Substitutions in a minibinder against a bacterial NFACT RNA-binding domain

The starting design was a 63-residue minibinder with one strand and two helices, modelled against a bacterial NFACT RNA-binding domain-containing protein. Its strand paired with a target strand, while its second helix lay against a neighbouring target loop. All structures and binding effects described here were computed, and none was measured in an experiment.

Target sequence: MMPEVFEYVLPGDWIVLAGKTDADNDRLSLKIAKSDDWWFHVRGMPGSHVILRAKKGVEPDRETLKRAAAIAAYHSKARNGGVVAVSCTQARYVSKPPGAKPGTVSIRKEIVLKVHPGIEER

Starting binder sequence: QDEDEEEIIFGDIDPEKKTLEELREIVDYYLARAERNPRRAEMDRASAETWRRYYEKKLAAEQ

The two are predicted to dock like this:
């Protein structure tokens, strides 16, 4: 079943997807995301799972990663806050713990990006 | 720095749908992490406080 997502296009034609529900988050993170896609979620509070789709042979620069993180912060309970810490990793390091509820996952290789919430495209 | 430590992401869109027990478990998770890793303790305590507010709000609403 296809997840419901918000879609964004960033400079350089980078595609960002943000889940709309906990079930959409699970499908996006565990079924739709590819191993090299980038995964984002606000640190320590409720929010959408966000995927930045990888491009073959091209690494996103830090500004692109921060824009995707800002989208994750926008789709979170921290939307109206100032600077927000956002967890970032690659989708291969995201897994579903046994018995975890929809939207709850385990991650490894976390890096933290500090961003203002926003959905700035182009 | 905890290079390979697993982290649980409680990624609910709507925390009001969690039970009091689930909210308490999340708070306890972050408090335990704060004790295990002093480098990240301030972030983990802030996370625990965020989820404690959801717990207390729900407790009051169920009273």

Binder E7 and I9 made backbone hydrogen bonds with target I107 and V105, and binder S47, W51 and Y54 covered the target loop from G44 to P46. Each trial changed the baseline, meaning the best design up to that point.

Trial 1 was G11L, at a binder loop glycine whose backbone hydrogen-bonded to that of target G103. Carrying G11L, the binder was predicted to be greatly impaired in binding relative to the baseline. No reliable bound arrangement emerged. Glycine fits tight spaces and unusual backbone angles, and leucine may have been unable to do either.

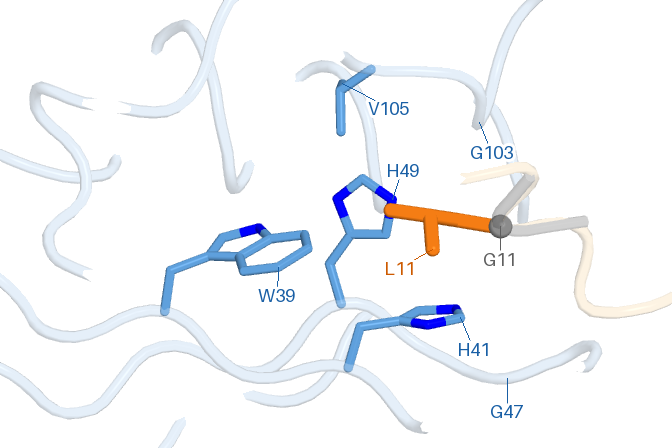
G11L near target H41, G103 and V105, with the old side chain in gray, the new one in orange and target residues in blue. Only one of the repeated predictions is pictured each time, with dashes for its possible hydrogen bonds; some don't hold up in repeat predictions, and the text doesn't count them.

Trial 2 made I9N in the binder strand, where isoleucine packed against target W39, H41, V105 and I107. Applied to the baseline, I9N strongly disfavored predicted binding. Asparagine kept the strand pairing, still met W39 and H41, and added a hydrogen bond to H41, but lost the packing with V105 and I107. A polar amide was probably a poor occupant of this largely hydrophobic patch.

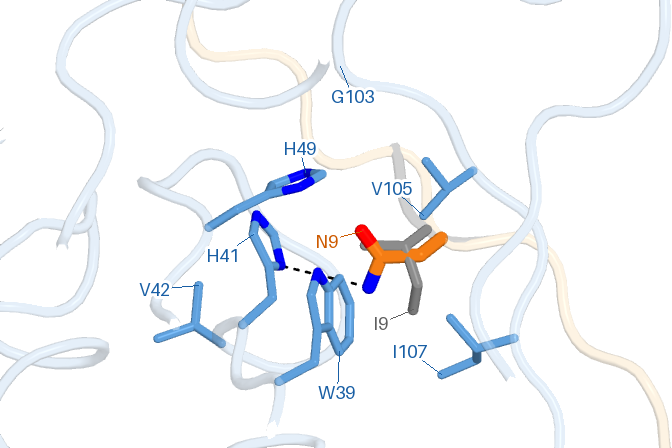
I9N with target W39, H41, V105 and I107.

Trial 3 was F10L, at a strand residue that only grazed target M45, P46, G103 and T104. F10L greatly weakened predicted binding, and the binder could not be placed with confidence. Such light contacts did not explain the loss, though the ring may have supported the binder's own shape.

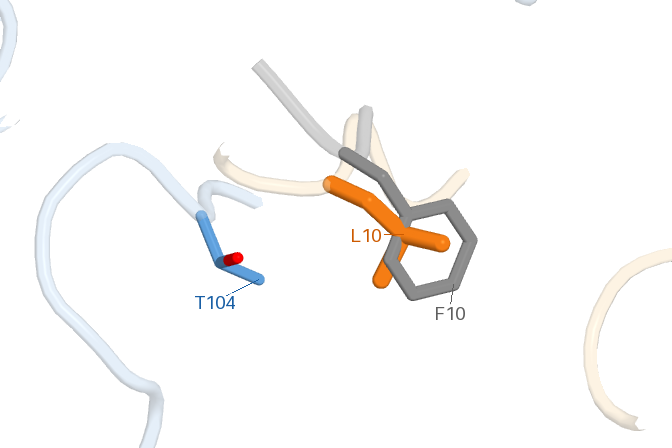
F10L beside target T104.

Trial 4 made D4L in the binder's N-terminal loop, where aspartate formed salt bridges with target R108 and K109 and packed against K109. With D4L, predicted binding was essentially unchanged from the baseline. Leucine merely brushed K109, which suggested that these salt bridges, probably exposed to water, contributed little.

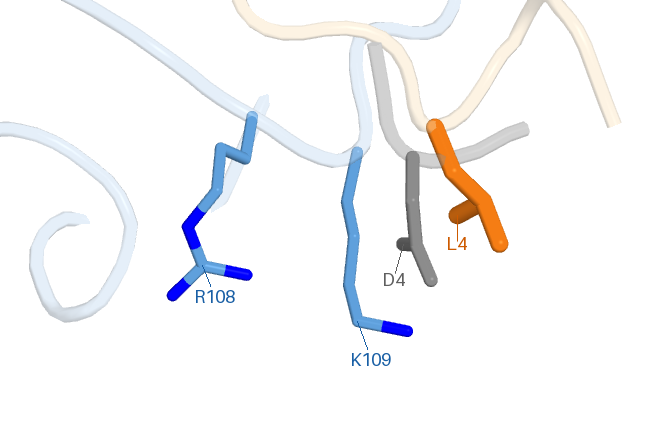
D4L with target R108 and K109.

Trial 5 combined E7Q and I13L. Binder E7 formed a salt bridge with target R43 but lay close to the like charge of target E110, and binder I13 packed on target T21 and hydrogen-bonded through its backbone to target D22. The pair favored predicted binding and became the new baseline. Q7 kept the strand pairing, gave up the salt bridge and hydrogen-bonded to E110, while L13 added packing on target G47. Relief of repulsion and a better loop fit were both plausible, and neither was tested alone.

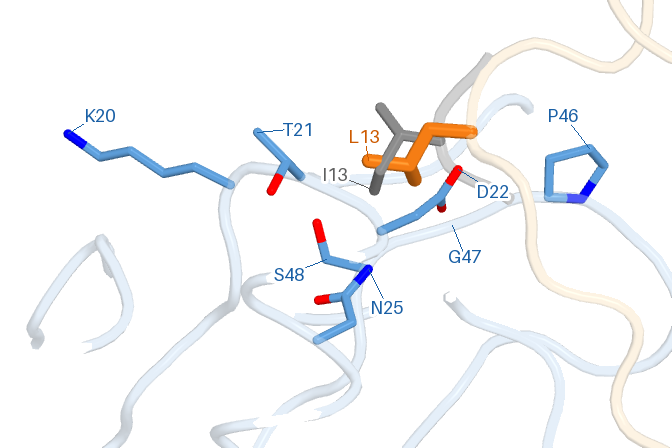
I13L with target T21, D22 and G47.

Trial 6 was Y54R, where the tyrosine in the second helix packed on target P46. Y54R sharply weakened modelled binding. Arginine still reached P46, but a distant backbone hydrogen bond between binder E3 and target K109 disappeared. A flexible, charged chain was probably a poorer cover for proline, especially near target K77.

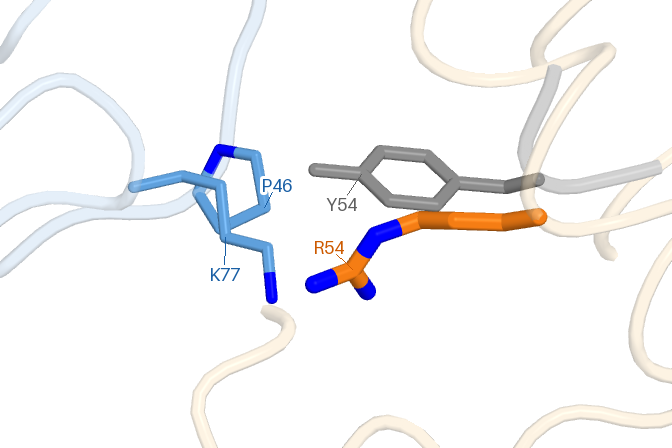
Y54R with target P46 and K77.

Trial 7 replaced the same tyrosine over target P46 with histidine. Carrying Y54H, the binder was predicted to bind less well than the baseline. Histidine made only marginal contact with P46, suggesting that a smaller, more polar ring offered too little nonpolar surface.

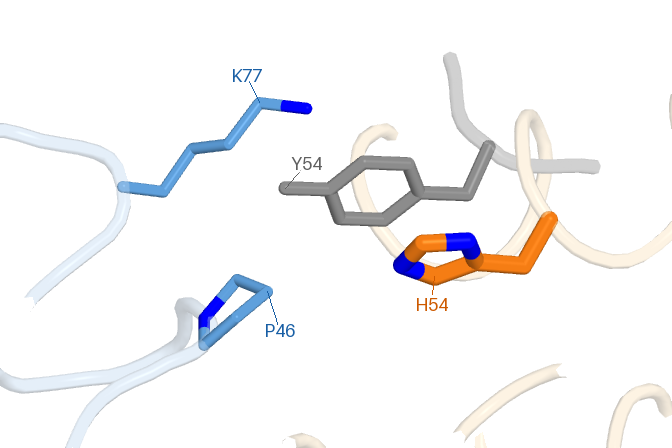
Y54H with target P46 and K77.

Trial 8 paired D44Y and Y54I in the second helix, where D44 formed a salt bridge with target R43 and Y54 rested on target P46. Together they were about neutral for predicted binding and were not kept. Y44 found no lasting partner, while I54 packed on both P46 and target K77. Position 54 seemed to accept a nonpolar side chain without a ring, although a gain at one site could have hidden a loss at the other.

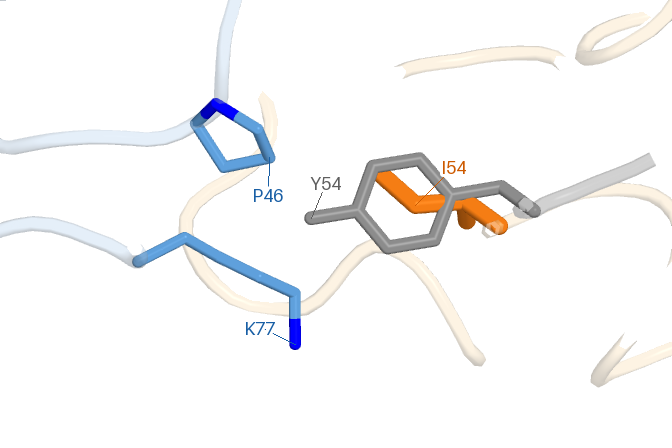
Y54I with target P46 and K77.

Trial 9 combined R40I and T50S. Binder R40, in the loop between the helices, formed a salt bridge with target E110 despite lying near target R43, and binder T50 lightly touched target G44 and M45. The two substitutions weakened predicted binding. I40 lost the salt bridge and only skimmed R43, while S50 behaved much like threonine. The missing charge pair was the likelier cause, but it was not isolated.

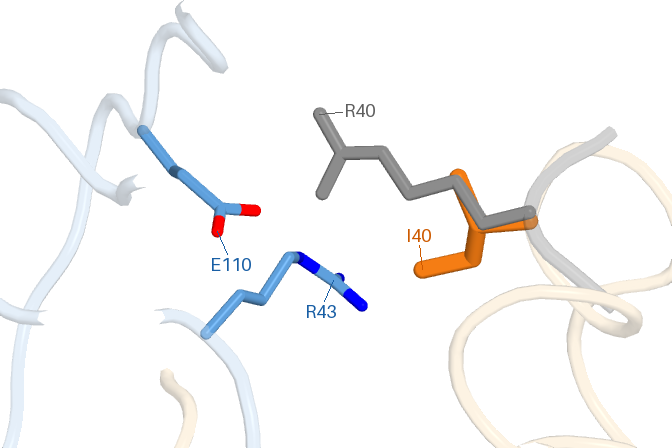
R40I with target R43 and E110.

Trial 10 made I9L and E22F. Binder I9 occupied the patch around target W39, and binder E22, in the first helix, formed a salt bridge with target K101. Carrying both, the binder was predicted to bind about as well as the baseline, which stayed in place. L9 retained packing on W39, H41 and I107 but not V105, and F22 packed against K101. Binder G11 lost its bond to target G103, while binder D12 gained contacts with target P46 and G47. Keeping position 9 hydrophobic probably helped make the exchange tolerable.

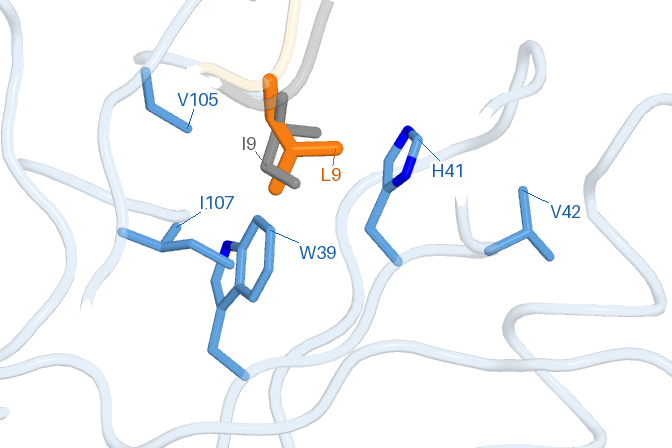
I9L with target W39, H41, V105 and I107.

Trial 11 was D12F, at a binder loop aspartate close to the like charge of target D22. Applied to the baseline, D12F favored predicted binding and was carried forward. F12 made a backbone hydrogen bond with target G47, and the backbones of binder Q7 and G11 gained bonds to target S106 and H49. The ring itself showed no steady packing, so the benefit may have come from removing repulsion and letting the loop settle.

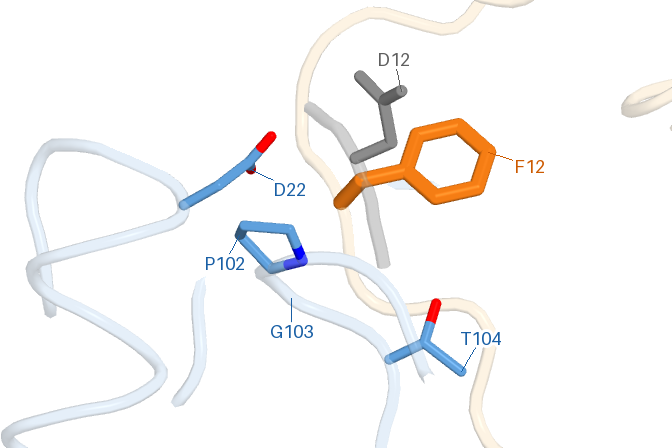
D12F with target D22, P102, G103 and T104.

Trial 12 combined D2Q and Y30W. Binder D2 had no persistent target contact, and Y30, in the first helix, only grazed target G44. The pair improved predicted binding and became the baseline. Q2 packed on target K109 and I111, and W30 packed on G44, where the absence of a side chain can let a broad ring approach the backbone. Binder R40 gained a hydrogen bond to the backbone of target E110 and binder M43 reached target V112, although the recent bonds to S106 and H49 were lost. Either substitution, or both, could have produced the gain.

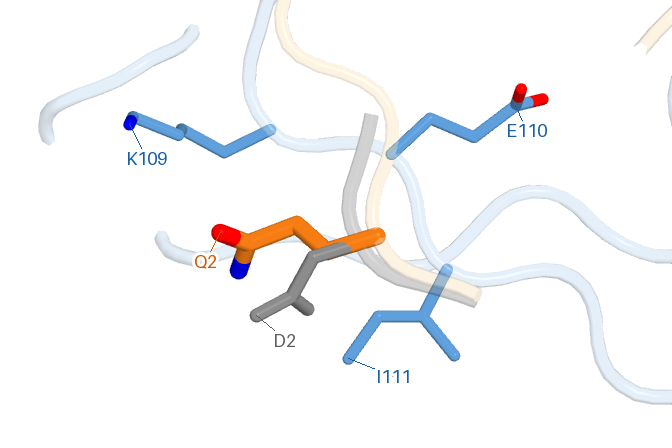
D2Q with target K109, E110 and I111.

Trial 13 was F10Y, at the phenylalanine that lightly touched target M45, P46, G103 and T104. With F10Y, predicted binding stayed about level with the baseline, and the substitution was not kept. Tyrosine made the same faint contacts. Set beside F10L, this suggested that the aromatic ring mattered and an added hydroxyl did not.

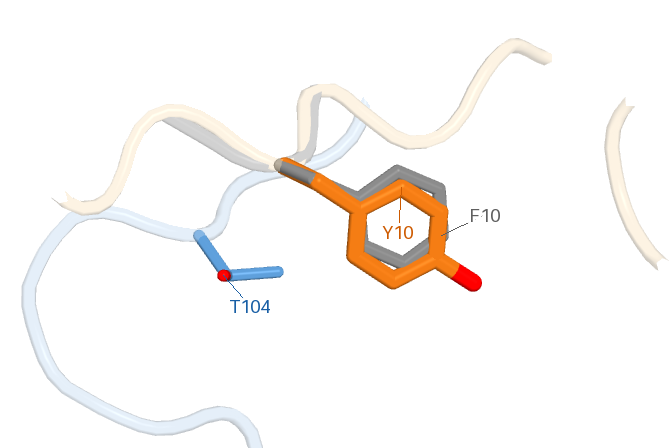
F10Y beside target T104.

Trial 14 paired L13P and R40K. Binder L13 packed on target T21 and G47 and hydrogen-bonded through its backbone to target D22, while binder R40 packed on target R43 and held E110 by both side chain and backbone. The pair strongly disfavored predicted binding. P13 hardly reached D22, and K40 kept the salt bridge but lost the packing and backbone bond. Binder Q2 and E3 also lost contacts. Proline has no backbone NH to donate and lysine offers fewer hydrogen-bonding options than arginine, so both may have contributed.

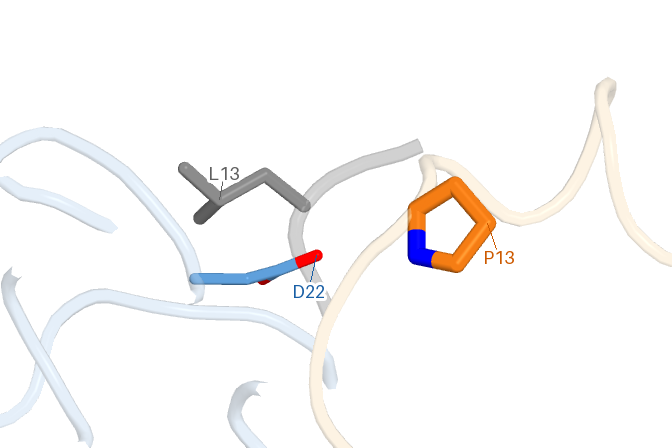
L13P beside target D22, with the old binder laid onto the new pose.

Trial 15 made I9V, shortening the side chain that packed on target W39, H41, V105 and I107. I9V had no clear effect on predicted binding and was not adopted. Valine preserved all of those contacts and the strand pairing, suggesting that hydrophobic character mattered more here than exact size.

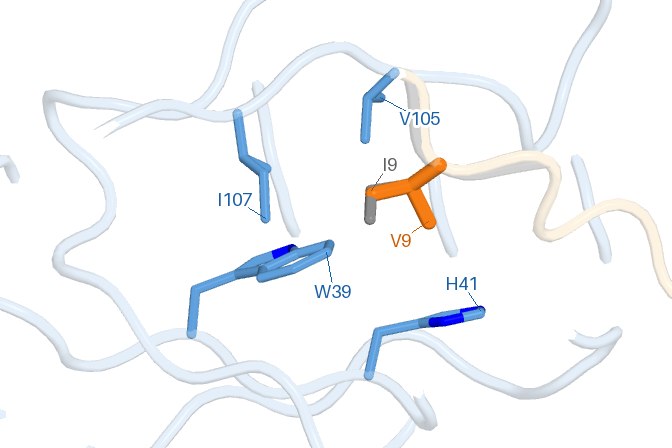
I9V with target W39, H41, V105 and I107.

Trial 16 combined E3D and D4E. Binder E3 paired through its backbone with target K109 and E110, and binder D4 packed against K109 and formed a salt bridge with it. Carrying both, the binder was about unchanged in predicted binding, so the baseline stood. Those contacts survived, although D3 now lay near the like charge of E110. Side-chain length seemed to matter little in this stretch.

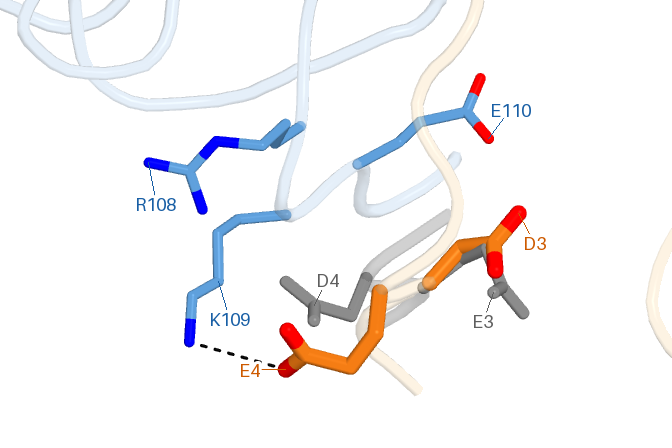
E3D and D4E with target R108, K109 and E110.

Trial 17 made G11A and E22Q. Binder G11 hydrogen-bonded to the backbone of target G103, and binder E22 by now only brushed target K101. Applied to the baseline, the pair heavily disfavored predicted binding. A11 packed on G103 and its backbone bonded to target T104 instead, while binder L13 and W51 lost packing on target G47 and M45. Q22 remained marginal. Given the result with G11L, even a methyl group at position 11 probably displaced the loop, though alanine was not tested alone.

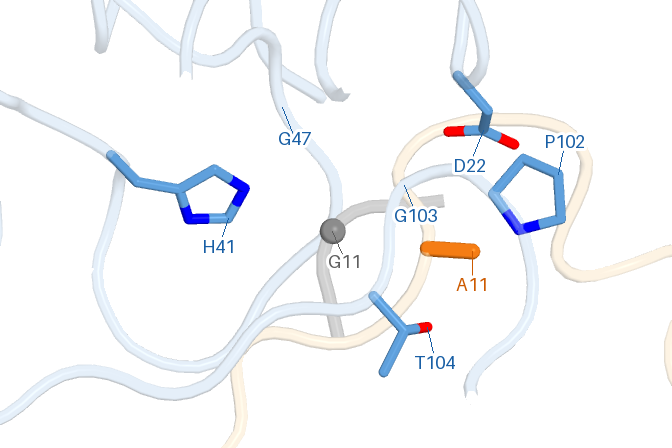
G11A with target H41, G47, G103 and T104.

Trial 18 combined Q7E and I8V in the strand. Binder Q7 paired with target I107 and hydrogen-bonded to target E110, while binder I8 lightly touched target P97 and T104 to S106. Together they greatly weakened predicted binding. E7 regained the salt bridge with target R43 but also the repulsion with E110, and binder R40 lost its bond to the E110 backbone. V8 no longer reached P97. The result fitted trial 5 in suggesting that a neutral residue suited position 7, but a cost from I8V could not be excluded.

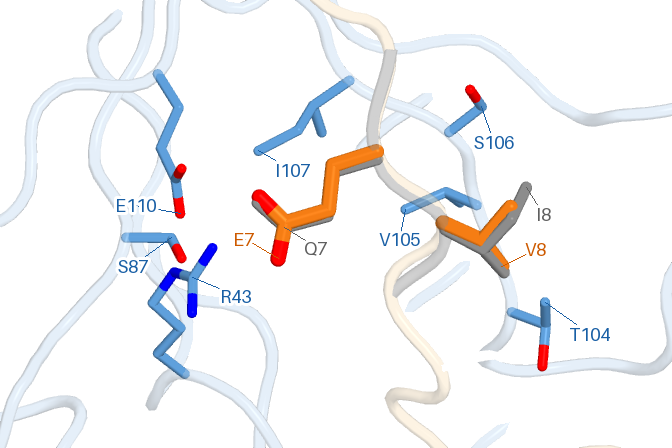
Q7E and I8V with target R43, S106, I107 and E110.

The best design overall came from trial 12. It carried D2Q, E7Q, D12F, I13L and Y30W, and was predicted to bind far better than the starting design, with a confidently modelled interface.

Final binder sequence: QQEDEEQIIFGFLDPEKKTLEELREIVDYWLARAERNPRRAEMDRASAETWRRYYEKKLAAEQ

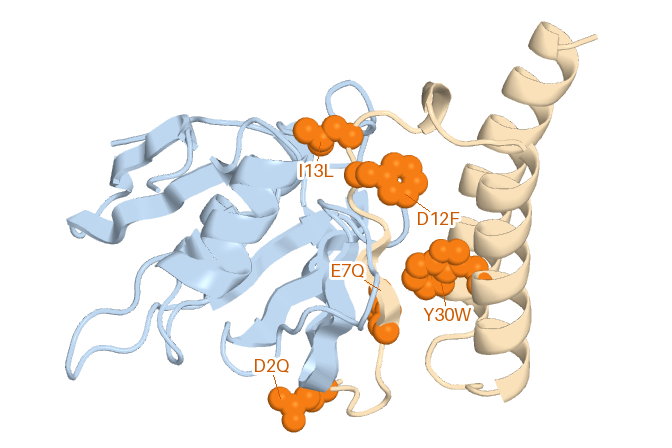
The final complex, with the target in pale blue, the binder in pale orange and side chains that differ from the start as orange spheres.

The predictions favored a binder strand paired with target V105 and I107, with a hydrophobic side chain at binder position 9 against W39 and H41, an aromatic ring at 10 and glycine at 11. They favored uncharged residues at 7 and 12, near target E110 and D22, and a nonpolar residue with a free backbone NH at 13. On the helical side, the preferred design had arginine at 40 to hold target E110, tryptophans at 30 and 51 over the target's G44 to P46 loop, and a largely nonpolar side chain at 54 on P46. Glutamine at 2 added packing on target K109 and I111, while the charge at 4 appeared dispensable. Support for positions 2, 7, 13, 30 and 40 came only from paired substitutions, and 51 was never varied. The predictions argued against a polar residue at 9, leucine at 10, any side chain at 11, proline at 13, arginine or histidine at 54, and acidic residues at 7 or 12.